The surface this nanobody covers on toxin ParE1/3/4, from Micrococcales, is mostly helical, with hydrophobic side chains set among acidic ones. All structures and binding changes here come from a computational model, not from observation.

Target: MSVRRVVTSASADEDILGAIDYYVLSGAIDAASGFIDALQDAKDLIAEFPAIGSSRFALETEILDLRDVGVKRFPFIIFYTDDADAVRIHRVLHNSRDLPVGLAGA

Starting binder: EVQLVESGGGQVETGGSLRLSCQASGSISSLYAMAWFRQRPGKEREFVATIFFIGDRTTYGSSVKGRFTISRDNAKSTVYLQMNSLKPEDTAVYYCYALGTGIESWGQGTQVTVSS

Computed backbone of the complex, before any changes:
């Protein structure tokens, strides 16, 4: 059994902190806590099964090995690649955002 | 489990300053953030400020931005709220809140009273 190391980019870190901040600012503290736990579950999932994510945005973004998985119960999508050294999370984006524009900045 | 102890509350005149402290203890290694909320008389609890332990991100509620500053001392596991230019509408019970993986904790609250 080989569980891959998962790392987050600086952009992904900012995305994650922004999401937490949004829930805390709005007083939705149960959602902030739930998001943190669901994010960790998704990280654990792609650490064990790096190929599980969809490739639906790979062509549009011109990132050929790009995969995505949802954060369960939350309107966020994790965008990652399975790199030689680690599974690398590039962005964690809200469903209602312009995903092509957000990914182009990765 | 994380325990939070607030201190620094009290009575102050309009225009004055107070510094609140919130010390965290227990299993604090997985904390993402600590925050201050307040509950004004007859109102719902409202957001005041957040500080994250990853990066240097801080966020303020619109009614306190420019007047309040949140900061941290990691060696003491303590977060501070420096409250300047206080107004009567800042009168409230201030609550410290901690958030992390498997962690959600509130302090007991500390009263701040601003006299006109």
């Amino acid at each position: 059994m080989s569980v891959r190391r998962v790392v987050t980019s600086a952009s992904a870190d900012e995305d994650i902190l922004g999401a937490i901040d949004y829930y805390v600012l709005s007083g939705a503290i149960d959602a902030a806590s739930g998001f943190i736990d669901a994010l960790q579950d998704a990280k654990d999932l792609i650490a064990e099964f790096p190929a599980i994510g969809s490739s639906r945005f790979a062509l549009e973004t011109e990132i050929l090995d790009l995969r995505d998985v949802g954060v369960k119960r939350f309107p966020f999508i994790i965008f990652y690649t399975d790199d030689a050294d680690a599974v690398r999370i590039h962005r964690v984006l809200h469903n209602s955002r312009d995903l092509p524009v957000g990914l182009a900045g990765a | 489990e994380v325990q939070l102890v607030e201190s620094g509350g009290g009575q102050v005149e309009t225009g004055g300053s107070l510094r609140l402290s919130c010390q965290a203890s227990g299993s604090i290694s997985s904390l993402y953030a600590m925050a201050w909320f307040r509950q004004r008389p007859g109102k719902e609890r409202e957001f005041v400020a957040t500080i994250f332990f990853i990066g240097d991100r801080t966020t303020y509620g619109s009614s306190v931005k420019g007047r309040f500053t949140i900061s941290r001392d990691n060696a003491k596991s303590t977060v501070y709220l420096q409250m300047n230019s206080l107004k009567p509408e800042d009168t409230a019970v201030y609550y410290c809140y901690a958030l992390g993986t498997g962690i959600e904790s509130w302090g007991q609250g500390t009263q701040v009273t601003v006299s006109s």

Numbering runs sequentially along each chain, not by an antibody scheme. Each design mutates the parent sequence, meaning the best binder so far, and is compared with it. Mutated residues always belong to the binder.

We begin with I54Y in CDR2, where isoleucine only grazes the target's L17. The binder with I54Y is predicted to underperform the parent by a wide margin. The model cannot place it reliably. Tyrosine may be too bulky, though so faint an original contact explains little.

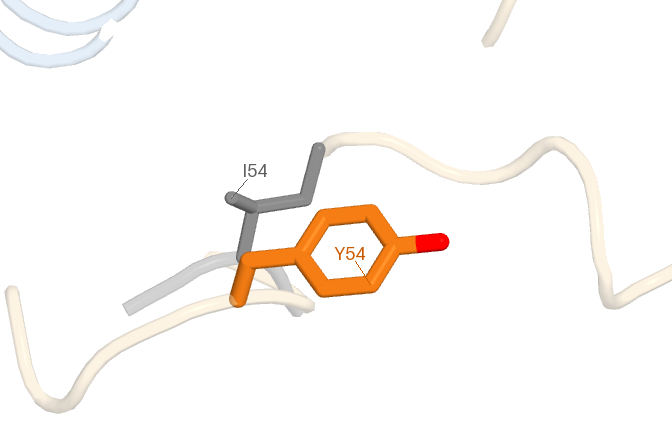
I54Y, with no target residue near enough to draw; close-ups show old side chains in gray, new ones in orange and target residues in blue. Throughout, dashed lines are the polar contacts of just the one model drawn; the discussion ignores those that don't recur across predictions.

Next come Y32N and F52L. In CDR1, Y32 lies against the target's I20 and I36; in CDR2, F52 covers its L17, I20 and D21. In the model, the pair appears to compromise binding severely. No dependable complex emerges. Removing two rings from a hydrophobic patch is a plausible cause, but we cannot divide the blame.

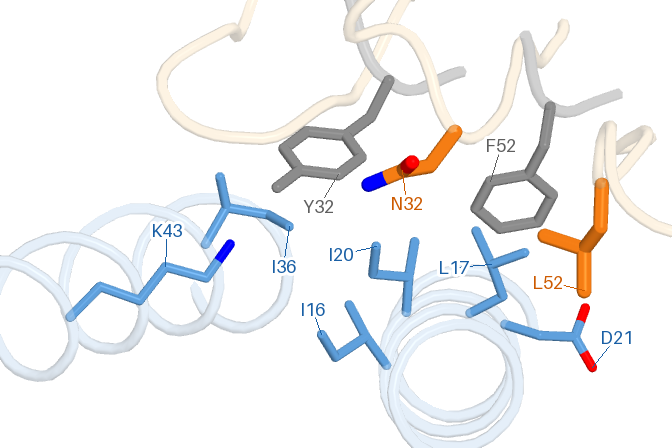
Y32N and F52L with target I16, L17, I20, D21, I36 and K43.

R57K changes a CDR2 arginine that forms salt bridges with target E14 and D21 and rests on L17. It makes predicted binding weaker. Lysine keeps only the D21 bridge, probably because its single amino group cannot span two carboxylates as a guanidinium can.

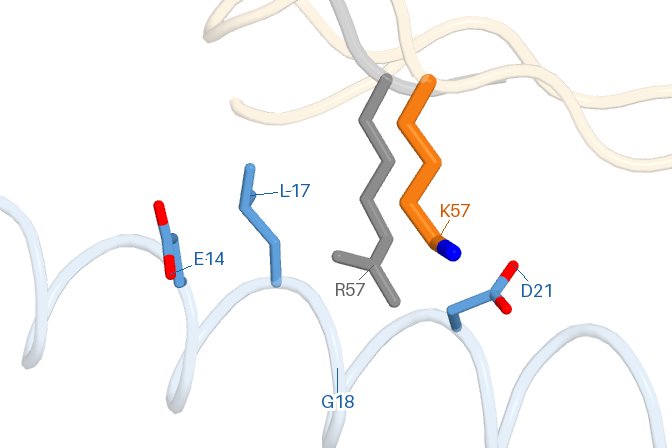
R57K with target E14, L17, G18 and D21.

Now R57K is paired with G102R in CDR3, where glycine makes a backbone hydrogen bond to target D37. This binder is predicted to outbind the parent, and both mutations carry forward. R102 keeps that bond, leans on D37 and adds salt bridges to D37 and D41. Since R57K alone was unfavorable, the gain likely comes from placing a positive charge beside these aspartates.

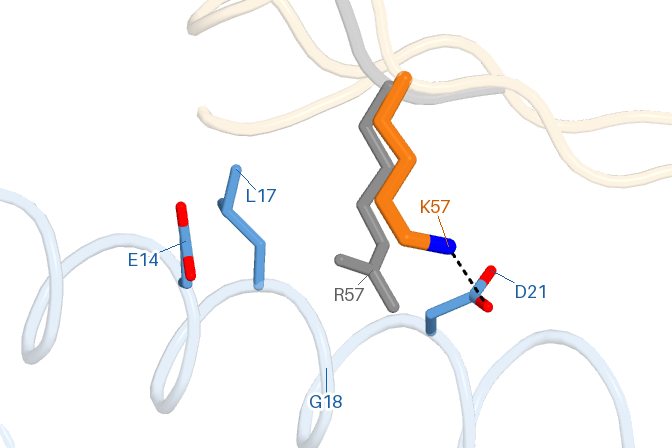
R57K, one of the two mutations, with target E14, L17, G18 and D21.

Consider Y32N with L99F. Y32 now touches target I16, I20 and I36, while L99 in CDR3 meets A32, S33 and I36. By computation, the pair appears to damage binding badly. The binder finds no convincing position. Asparagine may be too polar or phenylalanine too large; neither is tested alone.

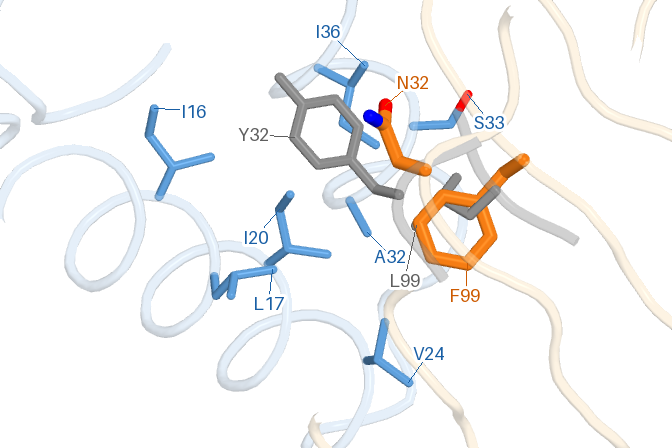
Y32N and L99F with target residues including I16, I20, A32, S33 and I36.

T101V alters a CDR3 threonine that sits against target Q40. It makes predicted binding stronger and joins the parent sequence. Valine keeps Q40 and also reaches I36. The two side chains have nearly the same shape, so the likely benefit is a methyl replacing a hydroxyl beside a hydrophobic neighbor.

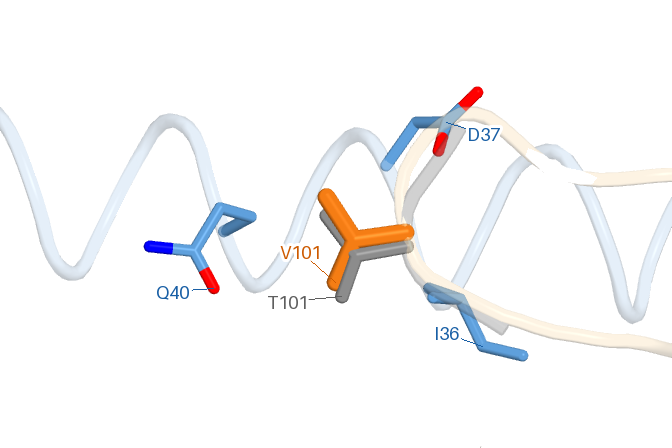
T101V with target I36, D37 and Q40.

L99N and V101A change two CDR3 residues that between them contact target A32, S33, I36 and Q40. This binder is expected to fall far below the parent. Its placement is too uncertain to read contacts from. Both mutations remove hydrophobic surface near I36, and either could be responsible.

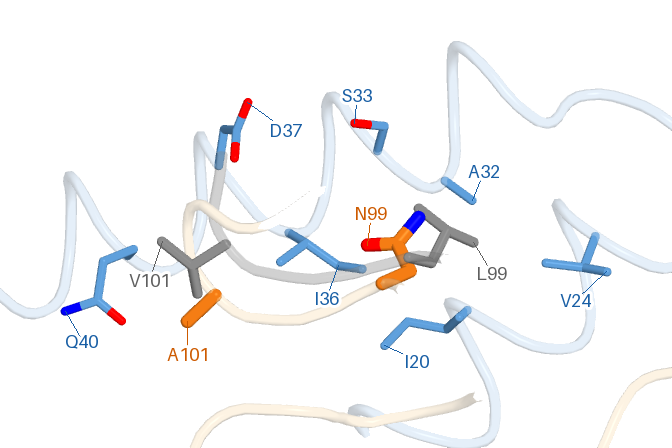
L99N and V101A with target residues including A32, S33, I36 and Q40.

F52Q replaces the ring lying over target L17, I20 and D21. In the model, it appears to impair binding. Glutamine retains L17 and hydrogen-bonds to D21, but loses I20, while the binder's T59 loses its own bond to D21. The new polar contact apparently does not repay these losses.

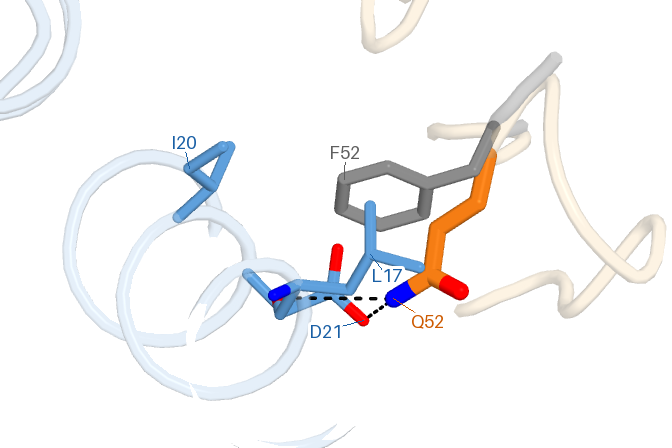
F52Q with target L17, I20 and D21.

K57R restores arginine where lysine rests on target D21 and forms a salt bridge with it. Predicted binding is essentially no different, so lysine stays. Arginine recovers E14 and L17, but the contacts do not explain why its earlier advantage has gone.

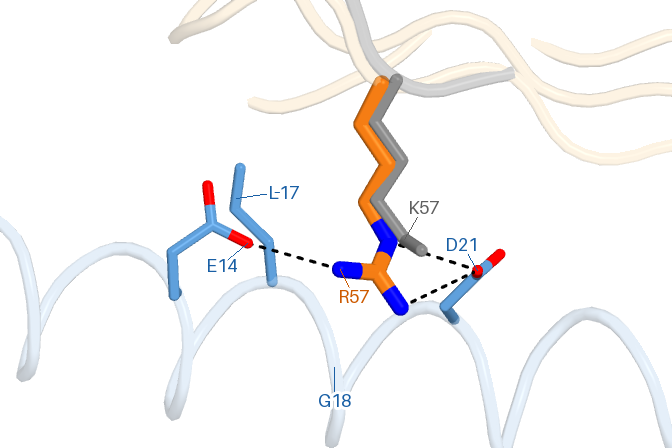
K57R with target E14, L17, G18 and D21.

Now K57R comes with I54A. K57 pairs with target D21, and I54 by this point lies against L17. The double mutant is predicted to bind far less well than the parent. R57 bridges E14 and D21, but A54 scarcely reaches L17. Because K57R alone was neutral, the lost hydrophobic cover at 54 is the likely cause.

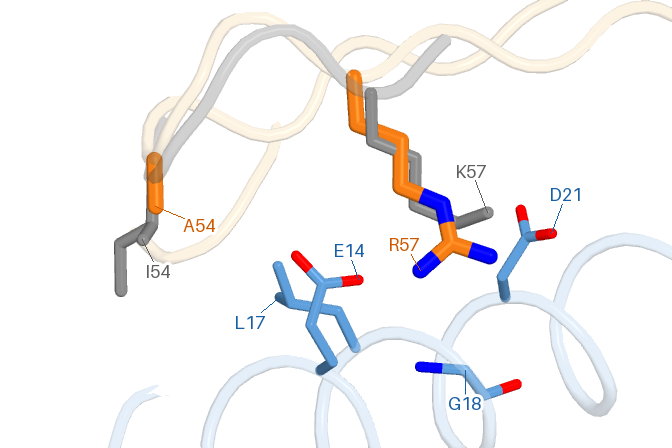
I54A and K57R with target E14, L17, G18 and D21.

T59N changes a CDR2 threonine that hydrogen-bonds to target D21 and touches both D21 and L25. By computation, it appears to reduce binding. Asparagine keeps the bond but loses L25, and the binder's F37 slips off V24. Threonine's compact, branched shape may matter along with its polarity.

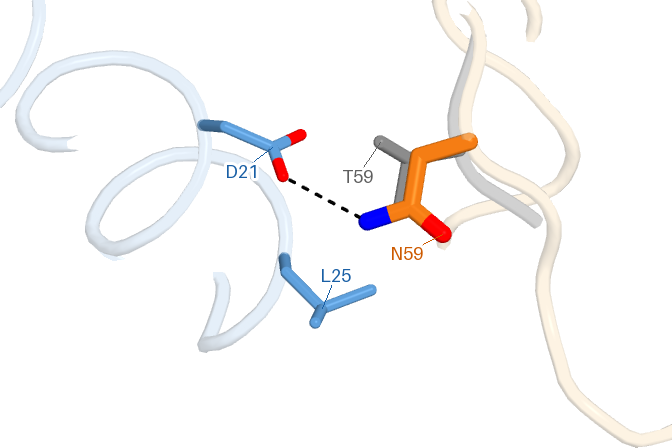
T59N with target D21 and L25.

F52I puts an aliphatic side chain in place of the ring over target L17, I20 and D21. It makes predicted binding much weaker. Isoleucine keeps L17 and D21 but, like glutamine, misses I20. Hydrophobicity alone seems insufficient here; the ring's reach and flat face probably count.

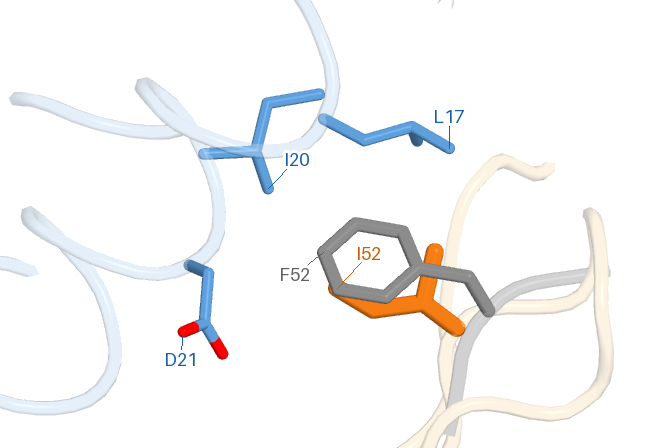
F52I with target L17, I20 and D21.

Y97L changes a tyrosine at the base of CDR3 that contacts target I29. The binder with Y97L is predicted to outbind the parent by a large margin and becomes the new parent sequence. Leucine keeps I29, the binder's E104 gains it, and the binder's F37 reaches G27, although L99 loses its three contacts. The smaller side chain may let this region settle more closely around I29.

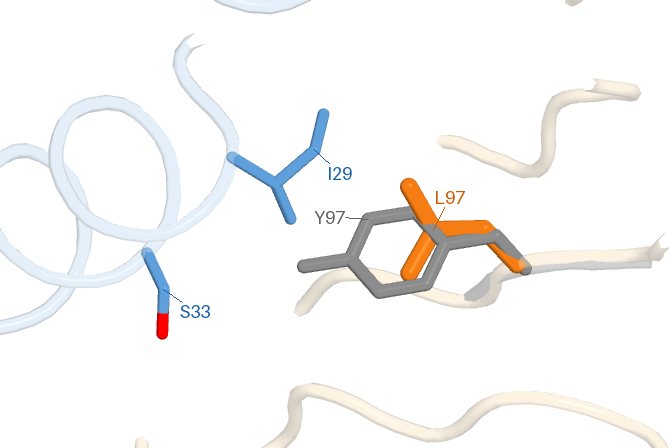
Y97L with target I29 and S33.

Take F52R with E104W. F52 covers target L17, I20 and D21; E104 in CDR3 touches I29 and S33 and lies near the like-charged D30. In the model, the pair appears to compromise binding heavily. R52 bridges E14 and D21 but loses I20, and W104 lies on I29, D30 and S33. The binder's K57 and T59 lose their bonds to D21, suggesting competition from R52, though neither mutation is isolated.

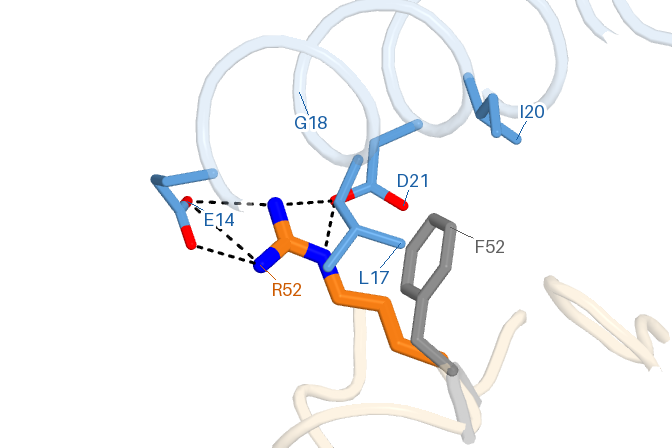
F52R, one of the two mutations, with target E14, L17, G18, I20 and D21.

T59A removes the hydroxyl that hydrogen-bonds to target D21. It makes computed binding weaker. Alanine only brushes D21 and L25. Taken with T59N, this suggests that the position needs both a hydrogen bond donor and a close fit.

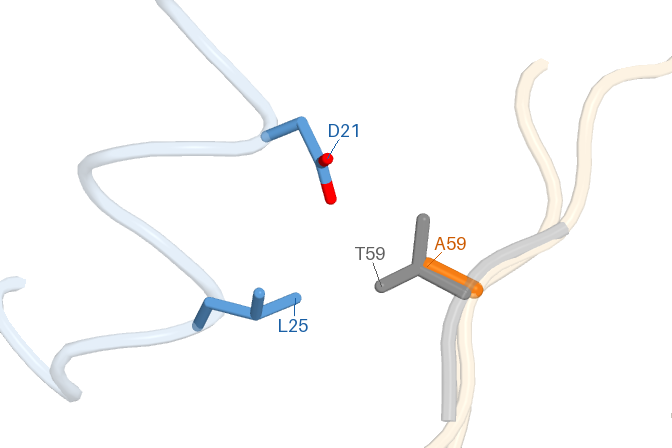
T59A with target D21 and L25.

Y32L replaces the CDR1 ring that contacts target I20 and I36. The binder with Y32L is predicted to roughly match the parent, which keeps tyrosine. Leucine holds I36 and gives up I20, so a nonaromatic hydrophobic residue seems adequate here.

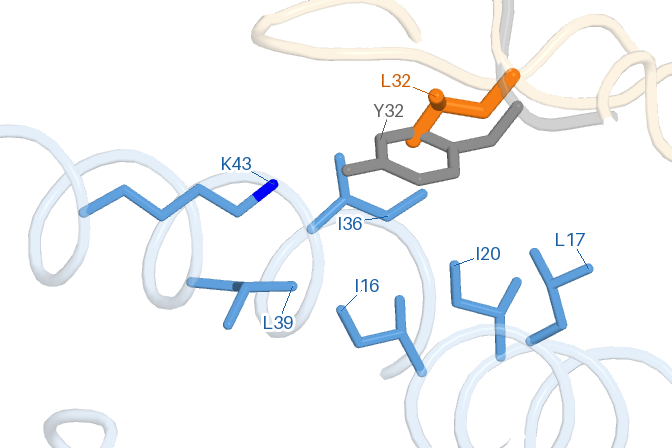
Y32L with target residues including I20 and I36.

T50Y enlarges a CDR2 threonine that makes only glancing contact with target D21 and V24. By computation, it appears to weaken binding. Tyrosine reaches L17, I20, D21 and V24, but the binder's F52 loses I20 and D21. The new ring probably crowds out a better-placed one.

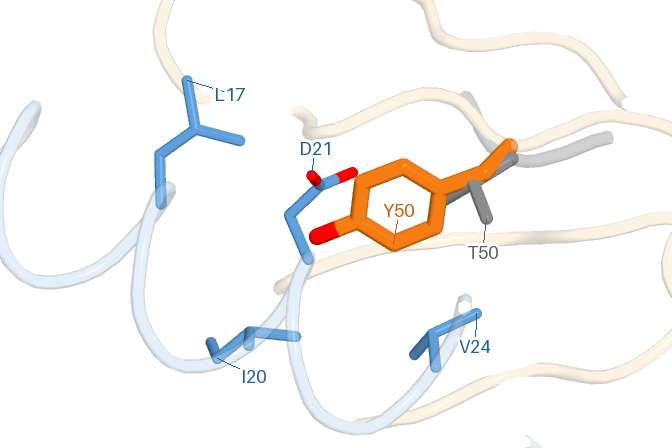
T50Y with target L17, I20, D21 and V24.

The best design overall carries R57K, T101V, Y97L and G102R. Its modelled interface is confident, and its predicted binding is far stronger than that of the starting binder.

Final binder: EVQLVESGGGQVETGGSLRLSCQASGSISSLYAMAWFRQRPGKEREFVATIFFIGDKTTYGSSVKGRFTISRDNAKSTVYLQMNSLKPEDTAVYYCLALGVRIESWGQGTQVTVSS

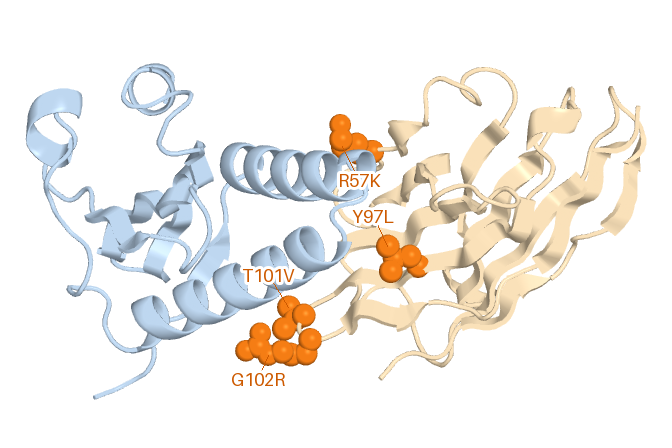
The final complex, with the target pale blue, the binder pale orange and side chains that differ from the start as orange spheres.

What does this target want? The predictions favor hydrophobic cover for its L17, I20 and I36: phenylalanine at binder position 52, isoleucine at 54, and tyrosine or leucine at 32. Valine is preferred to threonine at 101, beside target Q40. Around target I29 they favor leucine over tyrosine at 97, while the framework residues F37, F47 and W106, never varied, cover the stretch from V24 to I29.

For the target's acidic residues, the predictions favor arginine at 102 facing D37 and D41, and lysine or arginine at 57 with threonine at 59 facing D21. They disfavor giving up the ring at 52, adding one at 50 or 54, shrinking 54 to alanine, and replacing T59 with asparagine or alanine. A new contact is of little use if it displaces a neighbor that already fits.